# Nanobody variants against a nuclear transport factor 2 family protein

The target is a nuclear transport factor 2 family protein from Actinomycetota.

Target sequence: MSTRETVDRFLDALGRLEEHEEVDPLVELFADDVRVDTATATDALRGSDGARKLWQEDRELFRSVSSEFRNQVVEGDVAILEWQRTAEGQDGGDLSHPGVTVLEVDGDRIARFAVYFDAARLHVRKPG

Starting nanobody, numbered sequentially along the chain: EVQLVESGGGLVQAGGSLRLSCVASGITDPGNPMAWYRQPPGNERDWVATIGLLSAISADSVKGRFTVSRDNAKNTLYLQMNSLEPEDTATYYCWDKEDDIWGQGTLVTVSS

All structures and outcomes here are computed, and none has been measured in an experiment.

## L54M

Q: What happens when a branched leucine in the binder's CDR2 loop becomes methionine?

A: The variant ranks better and becomes the current lead. Like the leucine, methionine lies against target Trp55, Asp58, Phe113 and Val115, though it gives up target Leu54. Its flexible chain may fit this largely hydrophobic pocket more comfortably.

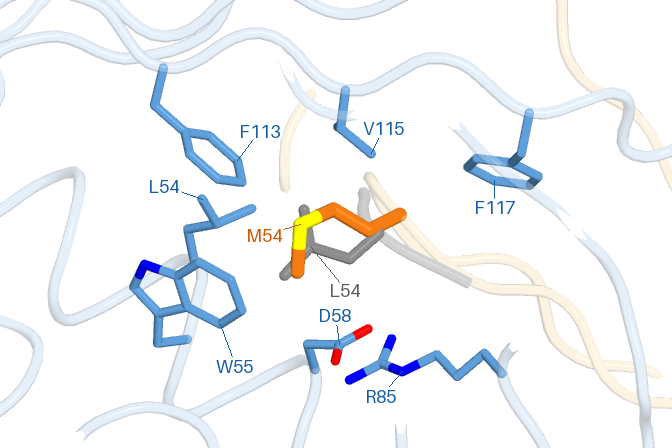
L54M near target Trp55, Phe113 and Val115, with the old side chain gray, the new one orange and target residues blue. Each close-up shows one of several predicted models, with close polar atoms joined by dashes; the text follows the consensus of the predictions, so the two can differ.

## D29L + I57V

Q: How does the binder fare with one less charge in CDR1 and a shorter side chain in CDR2?

A: The predicted effect is negative, so the lead stays. Binder Asp29 had a salt bridge to target Lys53, and binder Ile57 rested on target Gly93, Asp94 and Leu95. The variant cannot be placed reliably, leaving each mutation's share unclear.

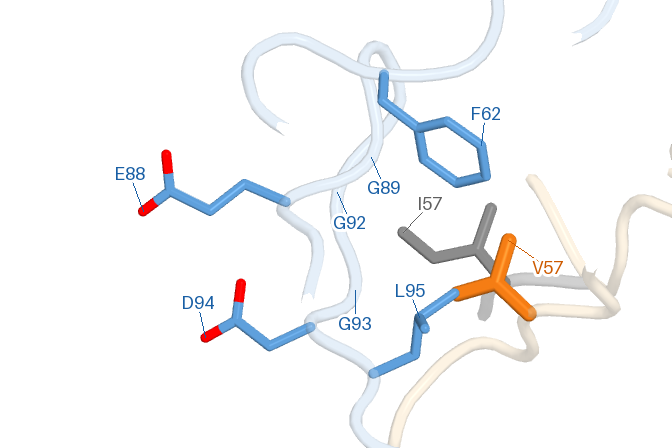
I57V beside target Gly93, Asp94 and Leu95.

## L53P + S55A

Q: What do proline and alanine do on either side of binder Met54?

A: The modelled interface improves, and both are kept. Binder Leu53 touched target Thr38, Leu45 and Leu54; proline meets target Leu54, Glu57 and Asp58 and adds backbone hydrogen bonds to Thr38 and Thr40. Binder Ala55 still touches target Phe62 but lacks serine's hydrogen bonds to Asp58 and Arg85.

In CDR3, binder Lys97 and Glu98 gain salt bridges to target Glu60 and Lys53, respectively. Proline may stiffen CDR2 in a useful shape, though neither mutation is tested alone.

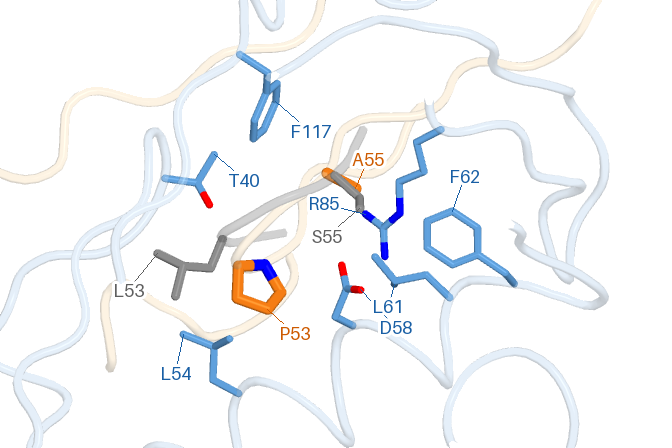
L53P + S55A among target Thr40, Leu54, Asp58 and Phe62.

## P30T + K97E

Q: What follows from replacing a CDR1 proline and reversing a CDR3 charge?

A: This variant ranks far worse and is dropped. Binder Pro30 only grazed target Thr40 and Ala41, while binder Lys97 paired with target Glu60. No dependable binding mode emerges. Repulsion between glutamates is a plausible cause, but the proline's loss could also matter.

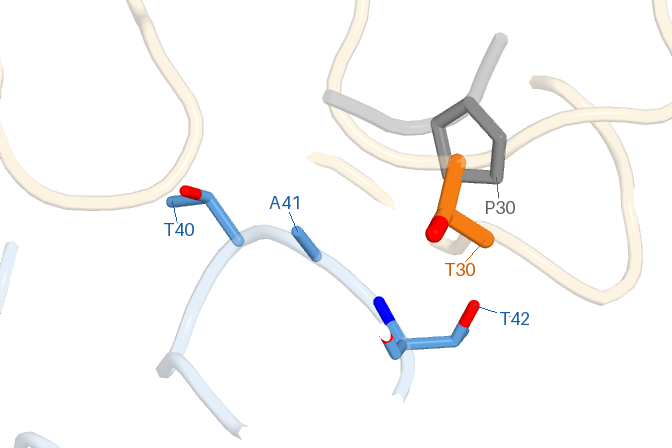
P30T near target Thr40 and Ala41, with the variant laid onto the earlier design's pose.

## G31Y + M54V

Q: What if CDR1 gains an aromatic ring while CDR2's methionine shrinks?

A: The result is a much poorer predicted binder, and the lead holds. Binder Tyr31 reaches target Leu45, where glycine made little contact. Binder Val54 keeps target Asp58 and Val115 but loses Thr38, Leu54, Trp55 and Phe113. Valine seems too short for the pocket, although tyrosine may share the blame.

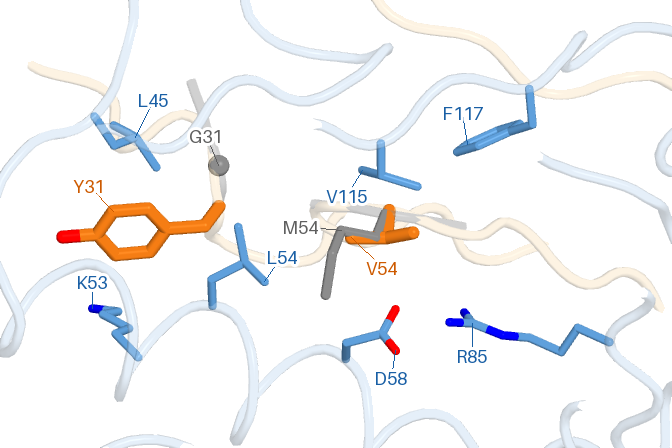
G31Y + M54V with target Leu45, Asp58 and Val115.

## A56L

Q: How does a larger hydrophobic residue do at CDR2 position 56?

A: The predicted effect is positive, giving a new lead. Alanine only brushed target Leu95 and Leu122, whereas leucine settles against target Thr40 and Ala119. It probably covers surface that a methyl group cannot reach.

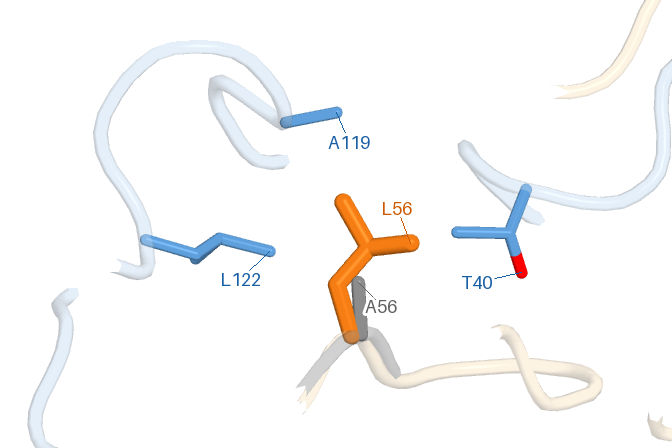
A56L near target Thr40, Ala119 and Leu122.

## D29T + P30E

Q: What comes of moving CDR1's negative charge along by one residue?

A: The modelled interface deteriorates, and neither mutation is kept. Binder Thr29 loses the salt bridge to target Lys53. Binder Pro30 lay against target Asp43, and glutamate now brings a like charge there. Binder Lys97 also loses its salt bridges, so poorer charge matching is a likely explanation.

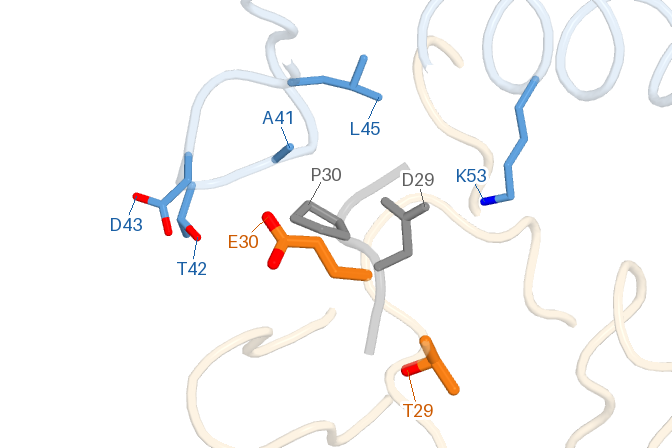
D29T + P30E near target Asp43 and Lys53.

## M54Y + E98Q

Q: How do a ring in CDR2 and a neutral amide in CDR3 fare?

A: They rank far worse, leaving the lead unchanged. Binder Tyr54 keeps methionine's pocket neighbors but loses a backbone hydrogen bond to target Thr40. Binder Gln98 holds target Lys53 by a hydrogen bond instead of a salt bridge, and binder Lys97 lets go of target Glu57. Weaker charge pairing or an awkward ring could be responsible.

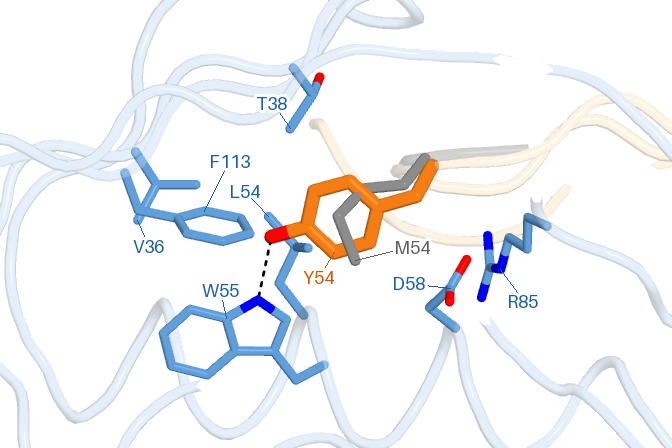
M54Y among target Thr38, Trp55 and Phe113.

## G52P + P53D

Q: What if CDR2's proline moves one place earlier and aspartate takes its spot?

A: The predicted effect is strongly negative, and the pair is discarded. Binder Gly52 and Pro53 both made backbone hydrogen bonds to target Thr40; the variant has no trustworthy placement. Proline at 52 lacks a backbone NH, and aspartate at 53 would face target Glu57 and Asp58, so either could disrupt the fit.

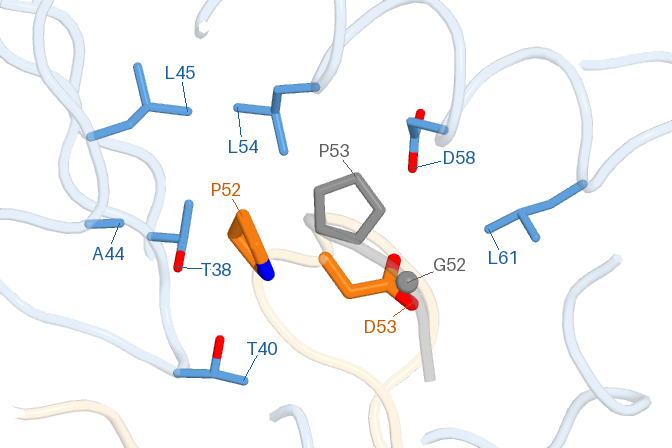
G52P + P53D near target Thr38, Thr40 and Asp58.

## L56P

Q: What does a second proline do in CDR2?

A: It makes a far poorer predicted binder, so leucine stays. Binder Pro56 touches target Leu122 instead of Thr40 and Ala119, and binder Met54 loses target Thr38 and Phe113. This suggests that proline distorts the loop as well as shortening its reach.

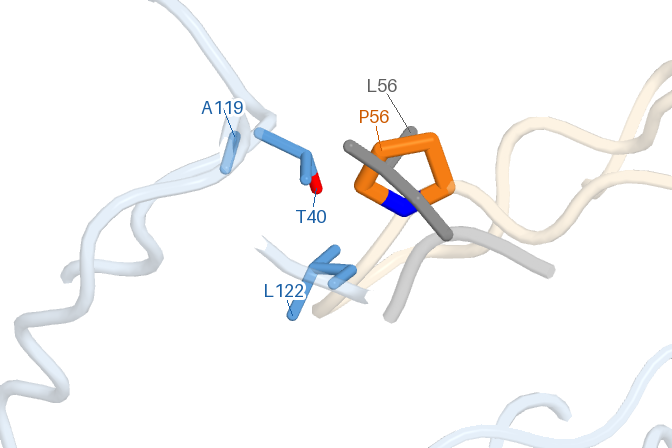
L56P beside target Thr40, Ala119 and Leu122.

## A55H + I57W

Q: How does CDR2 respond to two aromatic side chains?

A: The modelled interface deteriorates sharply, and the lead stands. Binder His55 adds hydrogen bonds to target Asp58 and Arg85, and binder Trp57 newly reaches target Leu61 and Gly92. However, binder Leu56 loses target Ala119, while binder Pro53 and Lys97 lose target Glu57. The bulk may push neighboring residues out of place.

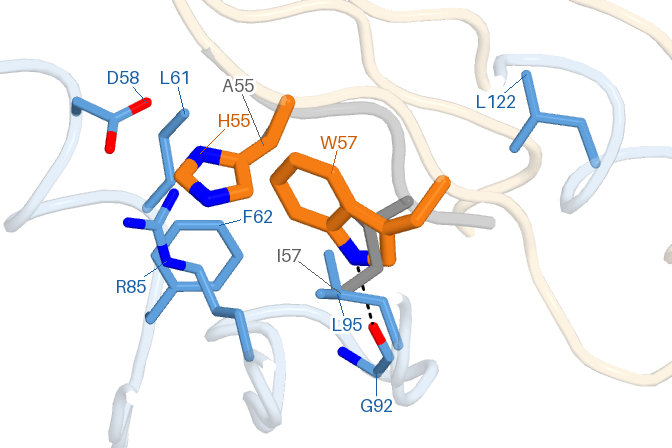
A55H + I57W with target Asp58, Leu61, Arg85 and Gly92.

## I57T + K97R

Q: What about threonine in CDR2 together with arginine in CDR3?

A: The variant ranks worse and is set aside. Binder Thr57 keeps target Leu95 but loses isoleucine's contacts with Phe62, Gly93 and Asp94. Binder Arg97 pairs with target Asp91 instead of Glu57 and Glu60. Both the lost packing and the rerouted charge could contribute.

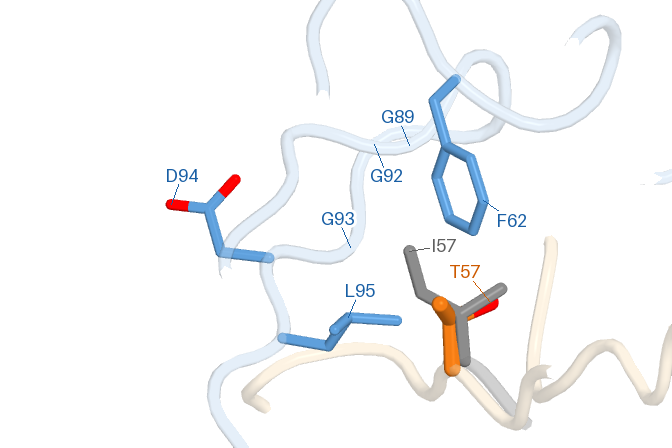
I57T near target Phe62, Gly93 and Leu95.

## P33Q + A55M

Q: What happens with longer side chains at CDR1 position 33 and CDR2 position 55?

A: The predicted effect is heavily negative, so the lead remains. Binder Pro33 sat against target Glu57 and Leu61, and binder Ala55 against target Phe62. The variant's position on the target is too uncertain for contacts to explain the result.

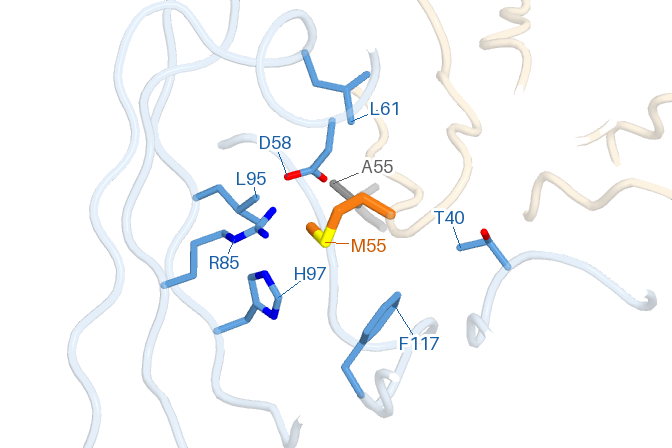
A55M near target Asp58, Leu61 and Arg85.

## P53N + I57Q

Q: How do two polar amides do in CDR2?

A: They give a poorer predicted binder and are not retained. Binder Asn53 preserves the backbone hydrogen bonds to target Thr38 and Thr40 but leaves Glu57 and Asp58. Binder Gln57 hydrogen-bonds to target Gly93's backbone while losing Asp94 and Leu95. Binder Lys97 and Glu98 each lose a salt bridge, which the new polar contacts apparently do not offset.

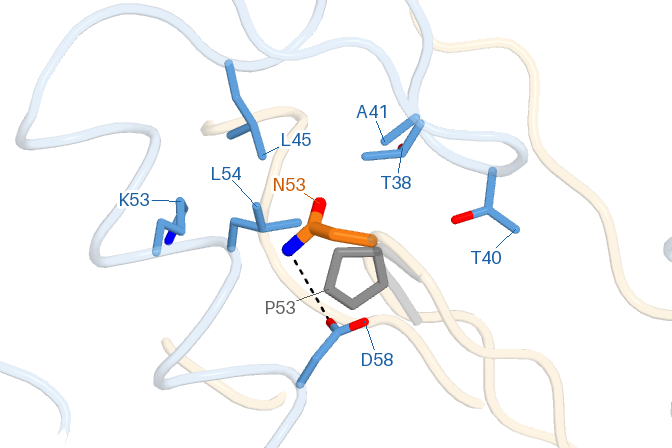
P53N with target Thr38, Thr40 and Leu54.

## G31I + N32S

Q: What do isoleucine and serine bring to the middle of CDR1?

A: The variant ranks better and takes over as the current lead. Binder Gly31 only skimmed target Ala41 and Leu45, whereas isoleucine lies against target Arg46, Lys53 and Leu54. Binder Ser32 lightly touches target Lys53, where asparagine had no consistent partner. Added nonpolar packing is the likelier cause, though the mutations are not separated.

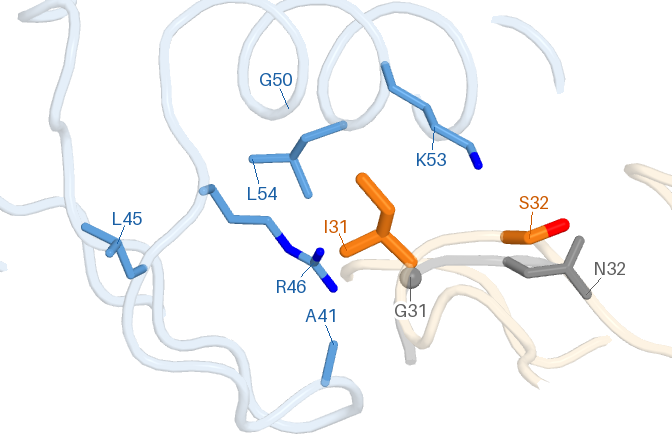
G31I + N32S beside target Arg46, Lys53 and Leu54.

## L56M + S58Y

Q: What is the effect of methionine and tyrosine toward the end of CDR2?

A: The modelled interface improves, and both join the lead. Binder position 56 trades target Thr40 and Leu122 for Ala39, Phe117 and Ala119. Binder Tyr58, like serine, stays at the fringe near target Gly93. Hydrogen bonds rearrange too, with binder Pro53 now bonding backbone to backbone with target Ala39 and Thr40. Methionine's reach may help, but the credit belongs to the pair.

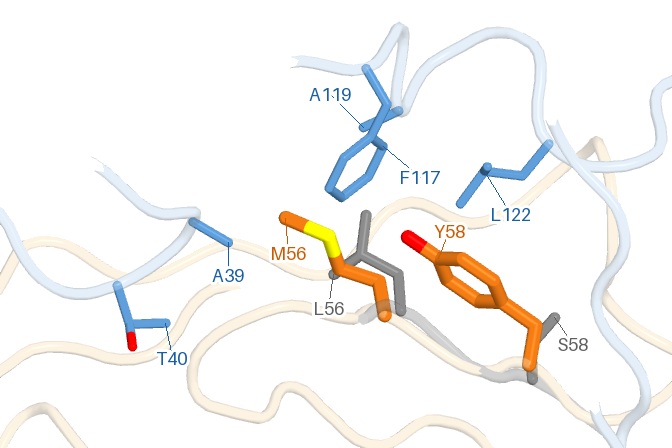
L56M + S58Y with target Ala39, Phe117 and Ala119.

## D29L

Q: What does leucine at CDR1 position 29 do on its own?

A: It ranks worse, so aspartate stays. Leucine still touches target Lys53 but cannot form a salt bridge, and nearby backbone hydrogen bonds shift. The charge appears to matter, consistent with both earlier variants that removed it.

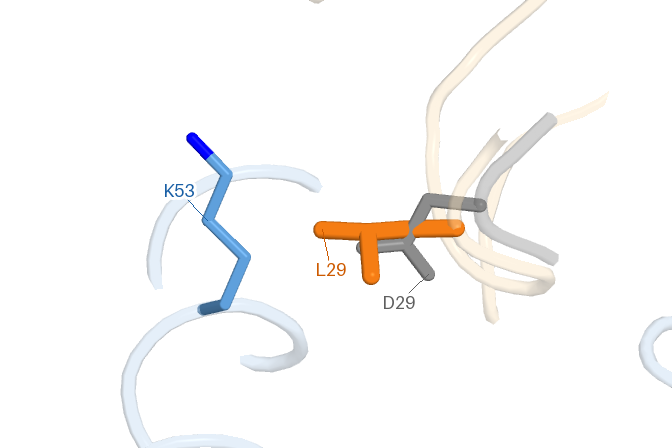
D29L beside target Lys53.

## The best design

The best design carries G31I + N32S + L53P + L54M + S55A + A56M + S58Y. It ranks far better than the start, and its interface is predicted with confidence.

Final sequence: EVQLVESGGGLVQAGGSLRLSCVASGITDPISPMAWYRQPPGNERDWVATIGPMAMIYADSVKGRFTVSRDNAKNTLYLQMNSLEPEDTATYYCWDKEDDIWGQGTLVTVSS

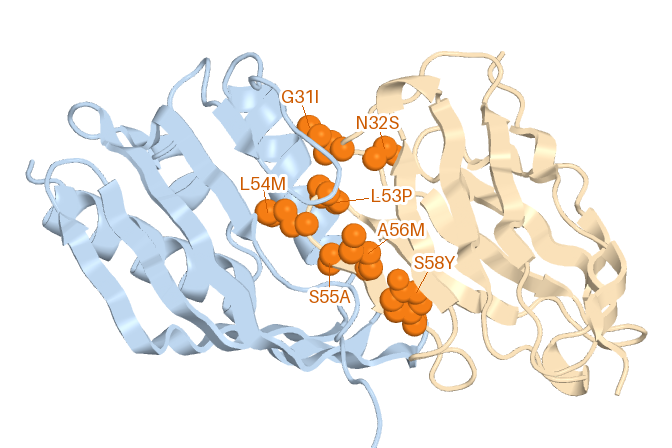
The final complex, with the target pale blue, the binder pale orange and side chains that differ from the start as orange spheres.

## What this target wants

The predictions favor a largely hydrophobic CDR2. Binder position 54 suits a flexible methionine against target Trp55 and Phe113, and position 56 suits leucine or methionine reaching toward target Ala119. The best design also has proline at 53, its backbone bonded to target Thr38 through Thr40, a small alanine at 55, and isoleucine at 57 against target Phe62. In CDR1, binder Ile31 and Pro33 cover the target helix around Leu54 and Leu61.

Around this core, the predictions favor matched charges: binder Asp29 and Glu98 with target Lys53, and binder Lys97 with target Glu57 and Glu60.

The clearest things to avoid are proline at binder position 56 and losing the charge at 29. With less certainty, since they appear only in paired mutations, the predictions also disfavor valine or tyrosine at 54, bulk at 55, smaller, polar or aromatic residues at 57, and acidic side chains facing the target's own acids.